A nanobody against ribosomal protein S13 from Bacteroidota

The starting design was a 126-residue nanobody that rested its CDR1 and CDR3 loops against a largely helical surface of Bacteroidota ribosomal protein S13. All structures and binding effects described here were predicted by computation, and none was measured.

Target sequence: MSLRRIILSIKDIQRLTGRSERQSRRILVAVRKKLGKQPRQPVSIQEYCRYTGLHEEDVARYLGIYE

Starting nanobody: QVQLVESGGGPVEAGGSLRLSCAASGRTFLITTLAWFRQAPGKEREFLSVLLWSDGSTSIADSVKGRFTMSRDPAKITVYLQMNGLKPEDTAVYYCAAIIGGINEFRESSSDYDDWGQGTQVTVSS

Predicted starting complex, target first:
Amino acid sequence: MSLRRIILSIKDIQRLTGRSERQSRRILVAVRKKLGKQPRQPVSIQEYCRYTGLHEEDVARYLGIYE
Amino acid sequence: QVQLVESGGGPVEAGGSLRLSCAASGRTFLITTLAWFRQAPGKEREFLSVLLWSDGSTSIADSVKGRFTMSRDPAKITVYLQMNGLKPEDTAVYYCAAIIGGINEFRESSSDYDDWGQGTQVTVSS
């Protein structure tokens, strides 16, 4: 339940993907644009998964968030 | 990181068919898209097709539309490229590539893909 409200950082995206900080930041920028958010507004795990197609439980498990 | 292994390449006569496979392993839950590219000798890498893992939808390059089809087996975490009506100009190394953790959109530029297989050679004789 509460997993969907956890805010993802650039470091979380780096851990997930193994990509650089710059590439990881670009992913979050793209998600914010899809959501119609302002720059630097927080992005939840649910919002990230919506636009990547990843499963929330898999992302949360990998990041060690609310198994 | 995902590991990608292509197979199914080899020699084939013009007009023939081949099915290429690309099996993914590693952190496969992160796969957003998988794509096929090819590179003929002396040419730049050419986009062929892309599949969105979330729903299995595909986009095929115009140059091979009607001859090539992309599909998947979700249980094996494998994508396929069915190639029909092969011509000598289809001779190339065929590569599988993946985007992990990125936006769920069709991407046709090779620079968008970080994880690549070793490639499989397809040689079409006349």

Numbering runs sequentially along each chain, without an antibody scheme. In CDR1, Arg27 hydrogen-bonded to the target's Tyr62 and Arg15 backbone, while Phe29 and Leu30 made nonpolar contacts nearby. In CDR3, Ile100 and Ile103 leaned on the target, the backbones of Gly101 and Asn104 formed hydrogen bonds, and Glu105 and Asp114 made salt bridges with the target's Lys34 and Arg19. Each variant carried several swaps in the nanobody and was compared with the parent, the best design up to that point.

The first variant had tryptophan in place of Phe29 and arginine in place of Gly102, and showed essentially no predicted change. The larger ring kept the target's Asp58 and Tyr62 and also reached Leu16 and Val59. Arg102 met the target's Ile27 but lay beside its positively charged Arg19, so repulsion may have offset the added packing. Neither swap was kept.

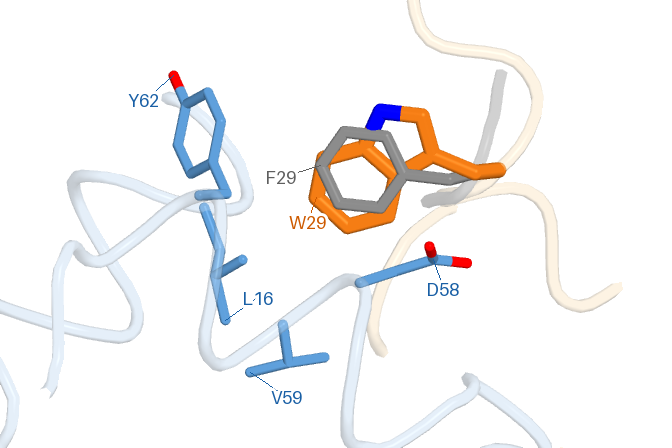
Tryptophan in place of Phe29 beside the target's Leu16, Asp58, Val59 and Tyr62, with the old side chain gray, the new one orange and target residues blue. Only one of the repeated predictions is pictured each time, with dashes for its possible hydrogen bonds; the description keeps to bonds found in a majority of the models.

Asparagine in place of Thr33, valine in place of Ile100 and leucine in place of Gly102 gave a large predicted loss. In the parent, Thr33 had no stable contact, Ile100 lay against the target's Thr17, and Gly102 only grazed the surface. The variant could not be placed reliably, leaving the cause unclear.

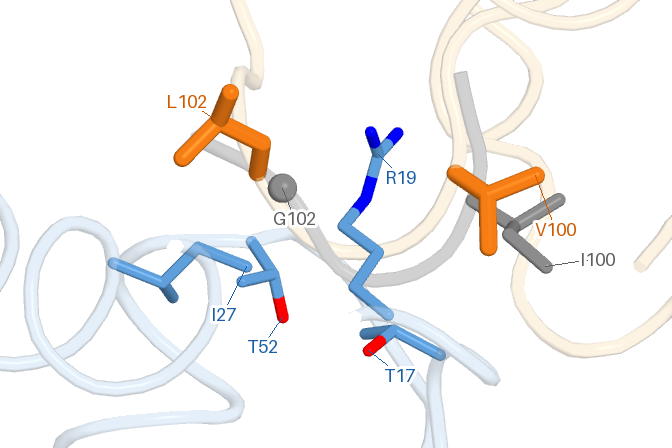
Leucine in place of Gly102 and valine in place of Ile100, with the target's Thr17, Arg19, Ile27 and Thr52.

With leucine in place of both Arg27 and Ile31, and alanine in place of Gly101, the predicted loss was large. Leu27 still touched the target's Tyr62, but a hydrocarbon side chain cannot make arginine's hydrogen bonds, and their removal is a plausible cause. Leu31 remained peripheral, while Ala101 kept the backbone bond to the target's Tyr48 and added contact with Leu16.

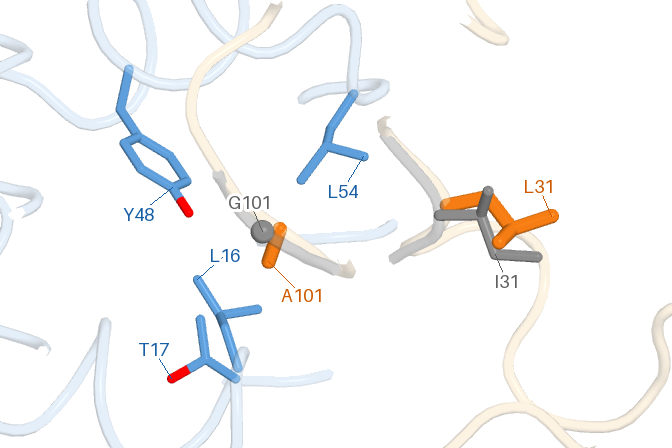
Alanine in place of Gly101 and leucine in place of Ile31, with the target's Leu16, Thr17, Tyr48 and Leu54.

Proline in place of Ile31 and lysine in place of Ser54, in CDR2, produced a large predicted loss. The original residues had merely brushed the target's Leu54 and Gly53, respectively, and the variant found no dependable binding position. Proline restricts the backbone and might have distorted CDR1.

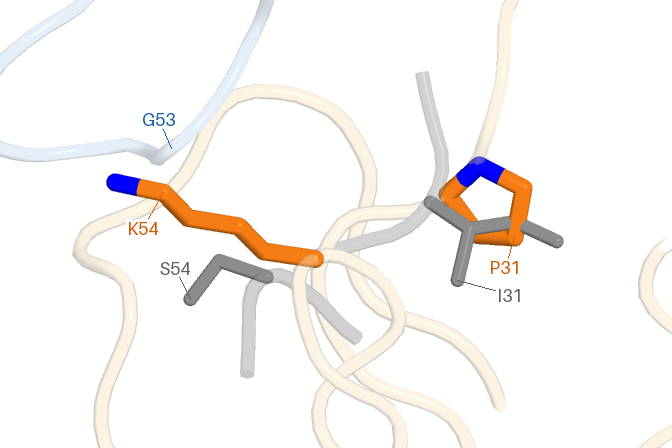
Lysine in place of Ser54 and proline in place of Ile31, with the target's Gly53.

Isoleucine in place of Leu30 and serine in place of Gly101 left predicted binding about level. Ile30 covered the target's Leu16 as leucine had, and Ser101 maintained a hydrogen bond to Tyr48. New contacts elsewhere, including a bond from the nanobody's Thr32 to the target's Thr52 backbone, brought no clear advantage, and the parent stayed.

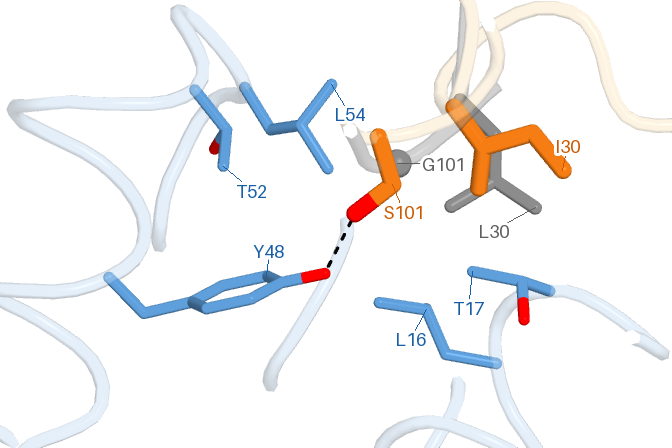
Serine in place of Gly101 and isoleucine in place of Leu30, with the target's Leu16, Thr17, Tyr48, Thr52 and Leu54.

For proline in place of Gly101 and leucine in place of Ile103, the result was a large predicted loss. No trustworthy complex emerged. Proline lacks a backbone amide hydrogen and glycine's flexibility, so it could have upset the bond to the target's Tyr48. Leucine may also have fitted the target's Ala30 and Val31 less well than isoleucine.

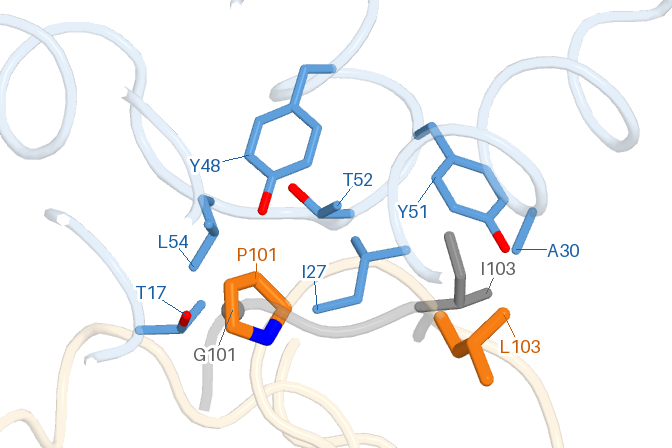
Proline in place of Gly101 and leucine in place of Ile103, with target residues including Ala30, Tyr48 and Tyr51.

Leucine in place of Arg27, methionine in place of Thr32 and serine in place of Ile100 led to a large predicted loss. The variant's placement was uncertain. Chemically, it gave up arginine's hydrogen-bonding group and the nonpolar cover over the target's Thr17, and put a longer side chain where Thr32 had skimmed the target's Thr52 and Leu54.

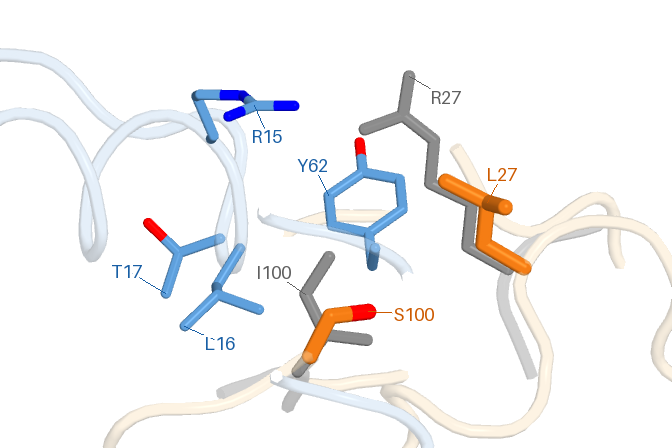
Leucine in place of Arg27 and serine in place of Ile100, with the target's Arg15, Leu16, Thr17 and Tyr62.

Tryptophan in place of Phe29, isoleucine in place of Leu30 and valine in place of Ile100 yielded a predicted gain. Trp29 again spread across the target's Leu16, Asp58, Val59 and Tyr62, while Ile30 and Val100 preserved contact with Leu16 and Thr17. The broader aromatic surface may have helped, though no swap was isolated. All three entered the new parent, in which Arg27 bonded to the backbone of the target's Leu16.

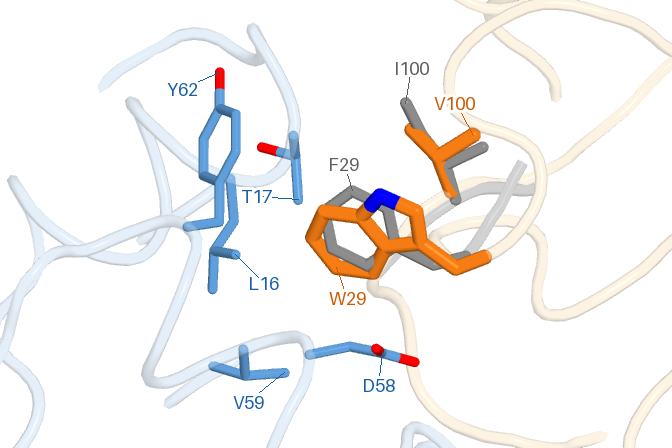
Tryptophan in place of Phe29 and valine in place of Ile100, with the target's Leu16, Thr17, Asp58, Val59 and Tyr62.

Glycine in place of Arg27 and alanine in place of Gly101 brought a large predicted loss. No binding arrangement was well supported. Glycine offered no side chain to bond with the target's Leu16 or lie along Tyr62, though alanine, at the position that bonded to Tyr48, may have shared the blame.

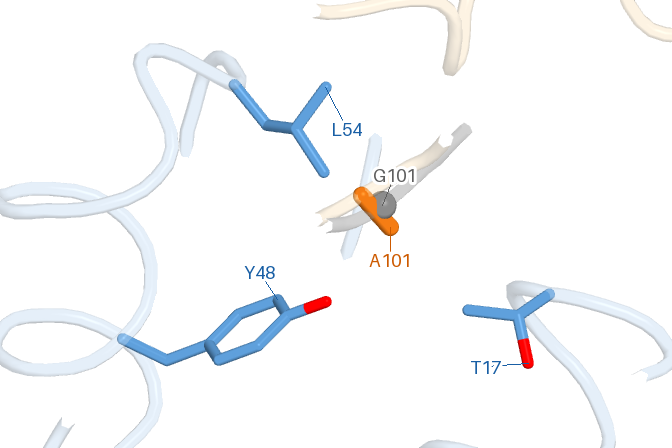
Alanine in place of Gly101, with the target's Thr17, Tyr48 and Leu54.

Tyrosine in place of Trp29, valine in place of Gly102 and tryptophan in place of Glu105 came out as a large predicted loss. The complex was too uncertain to interpret. Tryptophan could not reproduce glutamate's salt bridge with the target's Lys34, and tyrosine's hydroxyl may have suited the patch around the target's Leu16 and Val59 poorly.

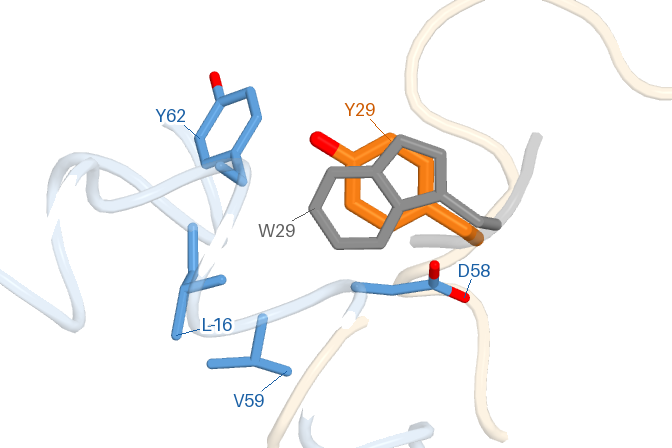
Tyrosine in place of Trp29, with the target's Leu16, Asp58, Val59 and Tyr62.

Combining serine in place of Gly101 with tyrosine in place of Gly102 caused a large predicted loss. Yet Ser101 bonded to the target's Tyr48, Tyr102 rested on its Ile27, and further contacts appeared elsewhere, so the contacts did not explain the result. Since Ser101 had been tolerated earlier, suspicion falls on the tyrosine or on losing both flexible glycines.

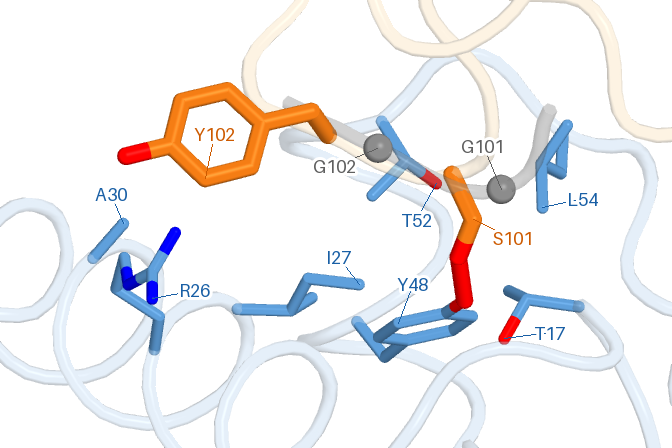
Serine in place of Gly101 and tyrosine in place of Gly102, with target residues including Ile27 and Tyr48.

Arginine in place of Ile30 and serine in place of Asp112 registered a large predicted loss. Arg30 traded nonpolar contact with the target's Leu16 for a bond to its backbone, and Arg27 lost its own bond there. The arginines may have competed for one partner. Position 112 made no lasting contact in either form.

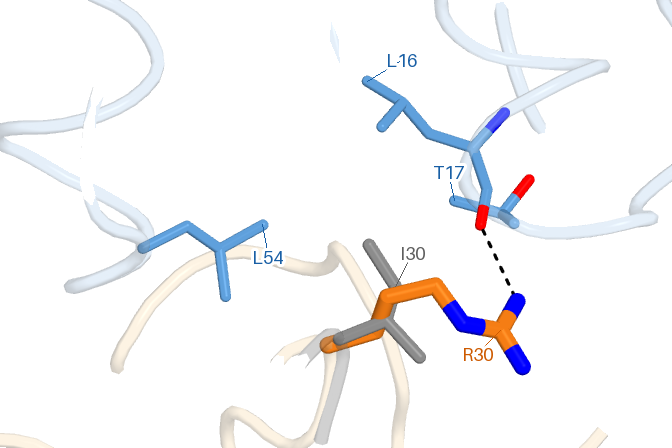
Arginine in place of Ile30, with the target's Leu16, Thr17 and Leu54.

Tyrosine in place of Ser54 and phenylalanine in place of Ile103 made little predicted difference. Tyr54 stayed at the fringe. Phe103 kept the target's Ala30 but exchanged Val31 and Tyr51 for Arg26 and Ile27. Meanwhile, the nanobody's Asn104 rearranged its bonds to Tyr51, Glu105 lost its salt bridge and Trp29 left Leu16. The new packing may only have balanced these losses, and the parent was retained.

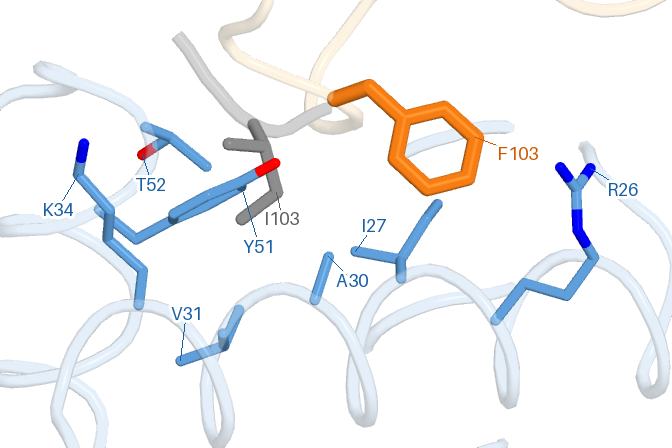
Phenylalanine in place of Ile103, with target residues including Arg26, Ile27, Ala30 and Val31.

With tyrosine in place of Arg27 and tryptophan in place of Ile99 came a large predicted loss. Tyr27 lay against the target's Tyr62 but lacked the bond to Leu16. Trp99 newly reached the target's Arg19 and Ile27, and the nanobody's Val100 gained a backbone bond to Arg19. These additions apparently did not compensate for losing the arginine.

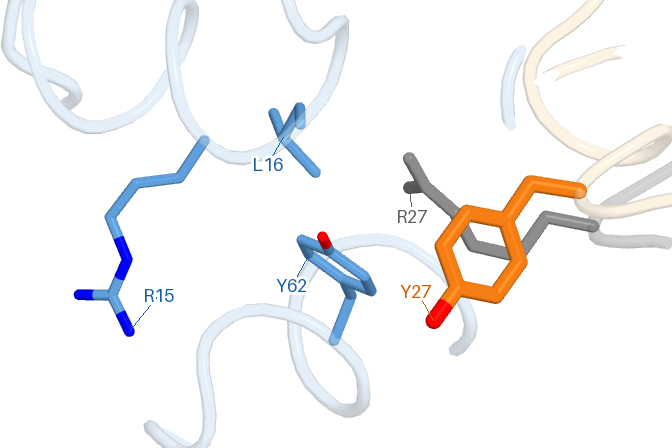
Tyrosine in place of Arg27, with the target's Arg15, Leu16 and Tyr62.

Asparagine in place of Gly102 and phenylalanine in place of Tyr113 delivered a predicted gain. Asn102 settled against the target's Ile27, which glycine had scarcely reached, and Phe113 made slight contact with its Arg19. Asparagine tolerates backbone shapes often taken by glycine, so it may have added contact without straining the loop. Both swaps were carried forward, their separate contributions unknown.

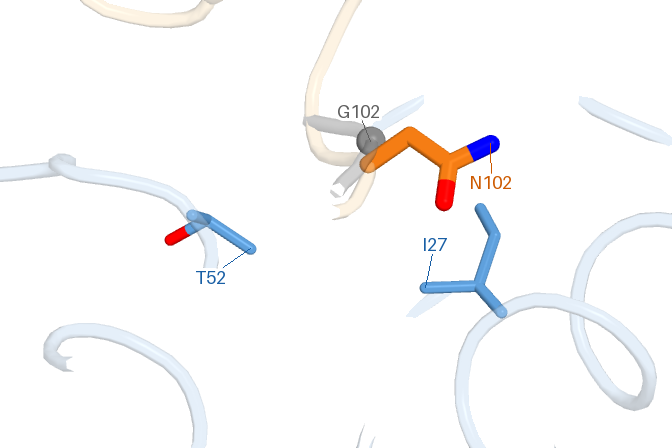
Asparagine in place of Gly102, with the target's Ile27 and Thr52.

Valine in place of both Asn102 and Ile103 resulted in a large predicted loss. Val102 still met the target's Ile27, but the shorter Val103 no longer reached Ala30 and Val31. The nanobody's Asn104 also lost its backbone bond to Tyr51, and Asp114 its packing against Arg19, suggesting that CDR3 sat less snugly.

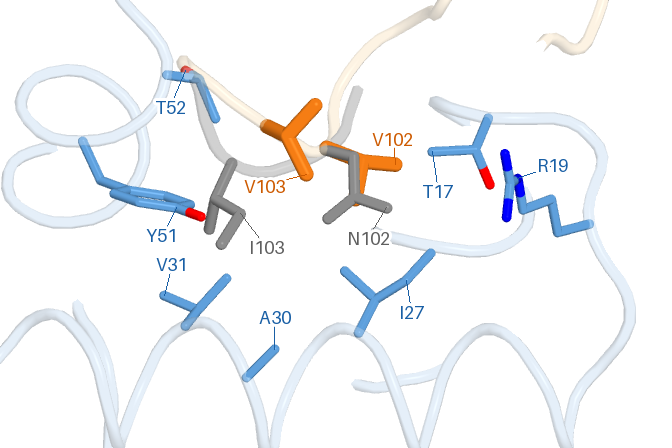
Valine in place of Asn102 and Ile103, with target residues including Ile27, Ala30, Val31 and Tyr51.

Leucine in place of both Trp29 and Phe113 was a large predicted loss. The variant had no convincing docked position. Trp29 had covered a broad patch and Phe113 very little, making removal of the tryptophan ring the likelier cause.

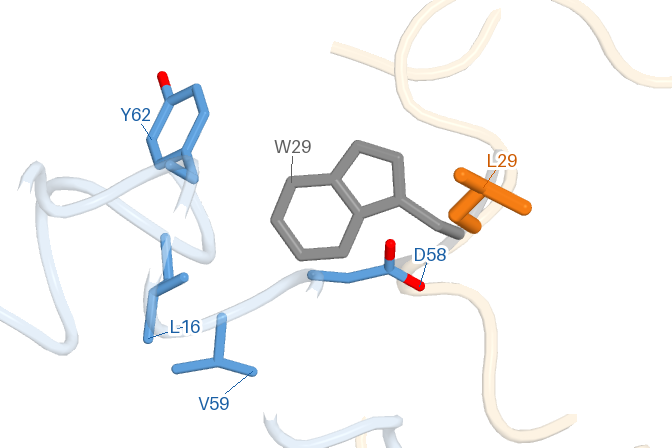
Leucine in place of Trp29, laid onto the parent's pose, with the target's Leu16, Asp58, Val59 and Tyr62.

The best design carried Trp29, Ile30, Val100, Asn102 and Phe113. It showed a large predicted gain over the start, with a confidently modelled interface.

Final nanobody: QVQLVESGGGPVEAGGSLRLSCAASGRTWIITTLAWFRQAPGKEREFLSVLLWSDGSTSIADSVKGRFTMSRDPAKITVYLQMNGLKPEDTAVYYCAAIVGNINEFRESSSDFDDWGQGTQVTVSS

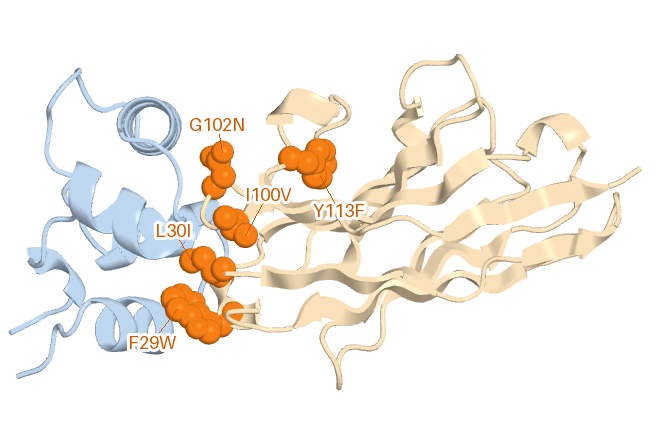
The final complex, with the target pale blue, the nanobody pale orange and side chains that differ from the start as orange spheres.

Because swaps always came in groups, the preferences at single positions remain inferences. In CDR1, the predictions favor arginine at 27 to hydrogen-bond with the target's backbone, a broad aromatic ring at 29 over its Leu16, Val59 and Tyr62, and a branched nonpolar residue at 30. In CDR3, they favor valine or isoleucine at 100 against the target's Thr17, glycine at 101 beside Tyr48, asparagine at 102 against Ile27, and isoleucine at 103 to reach Ala30 and Val31. The best design also kept Asn104's backbone bond to the target's Tyr51, and the acidic Glu105 and Asp114 opposite its Lys34 and Arg19. The predictions argue against replacing Arg27, putting proline at 31 or 101, placing arginine at 30, using leucine, valine or tyrosine at 102, and shrinking the side chains at 29 or 103.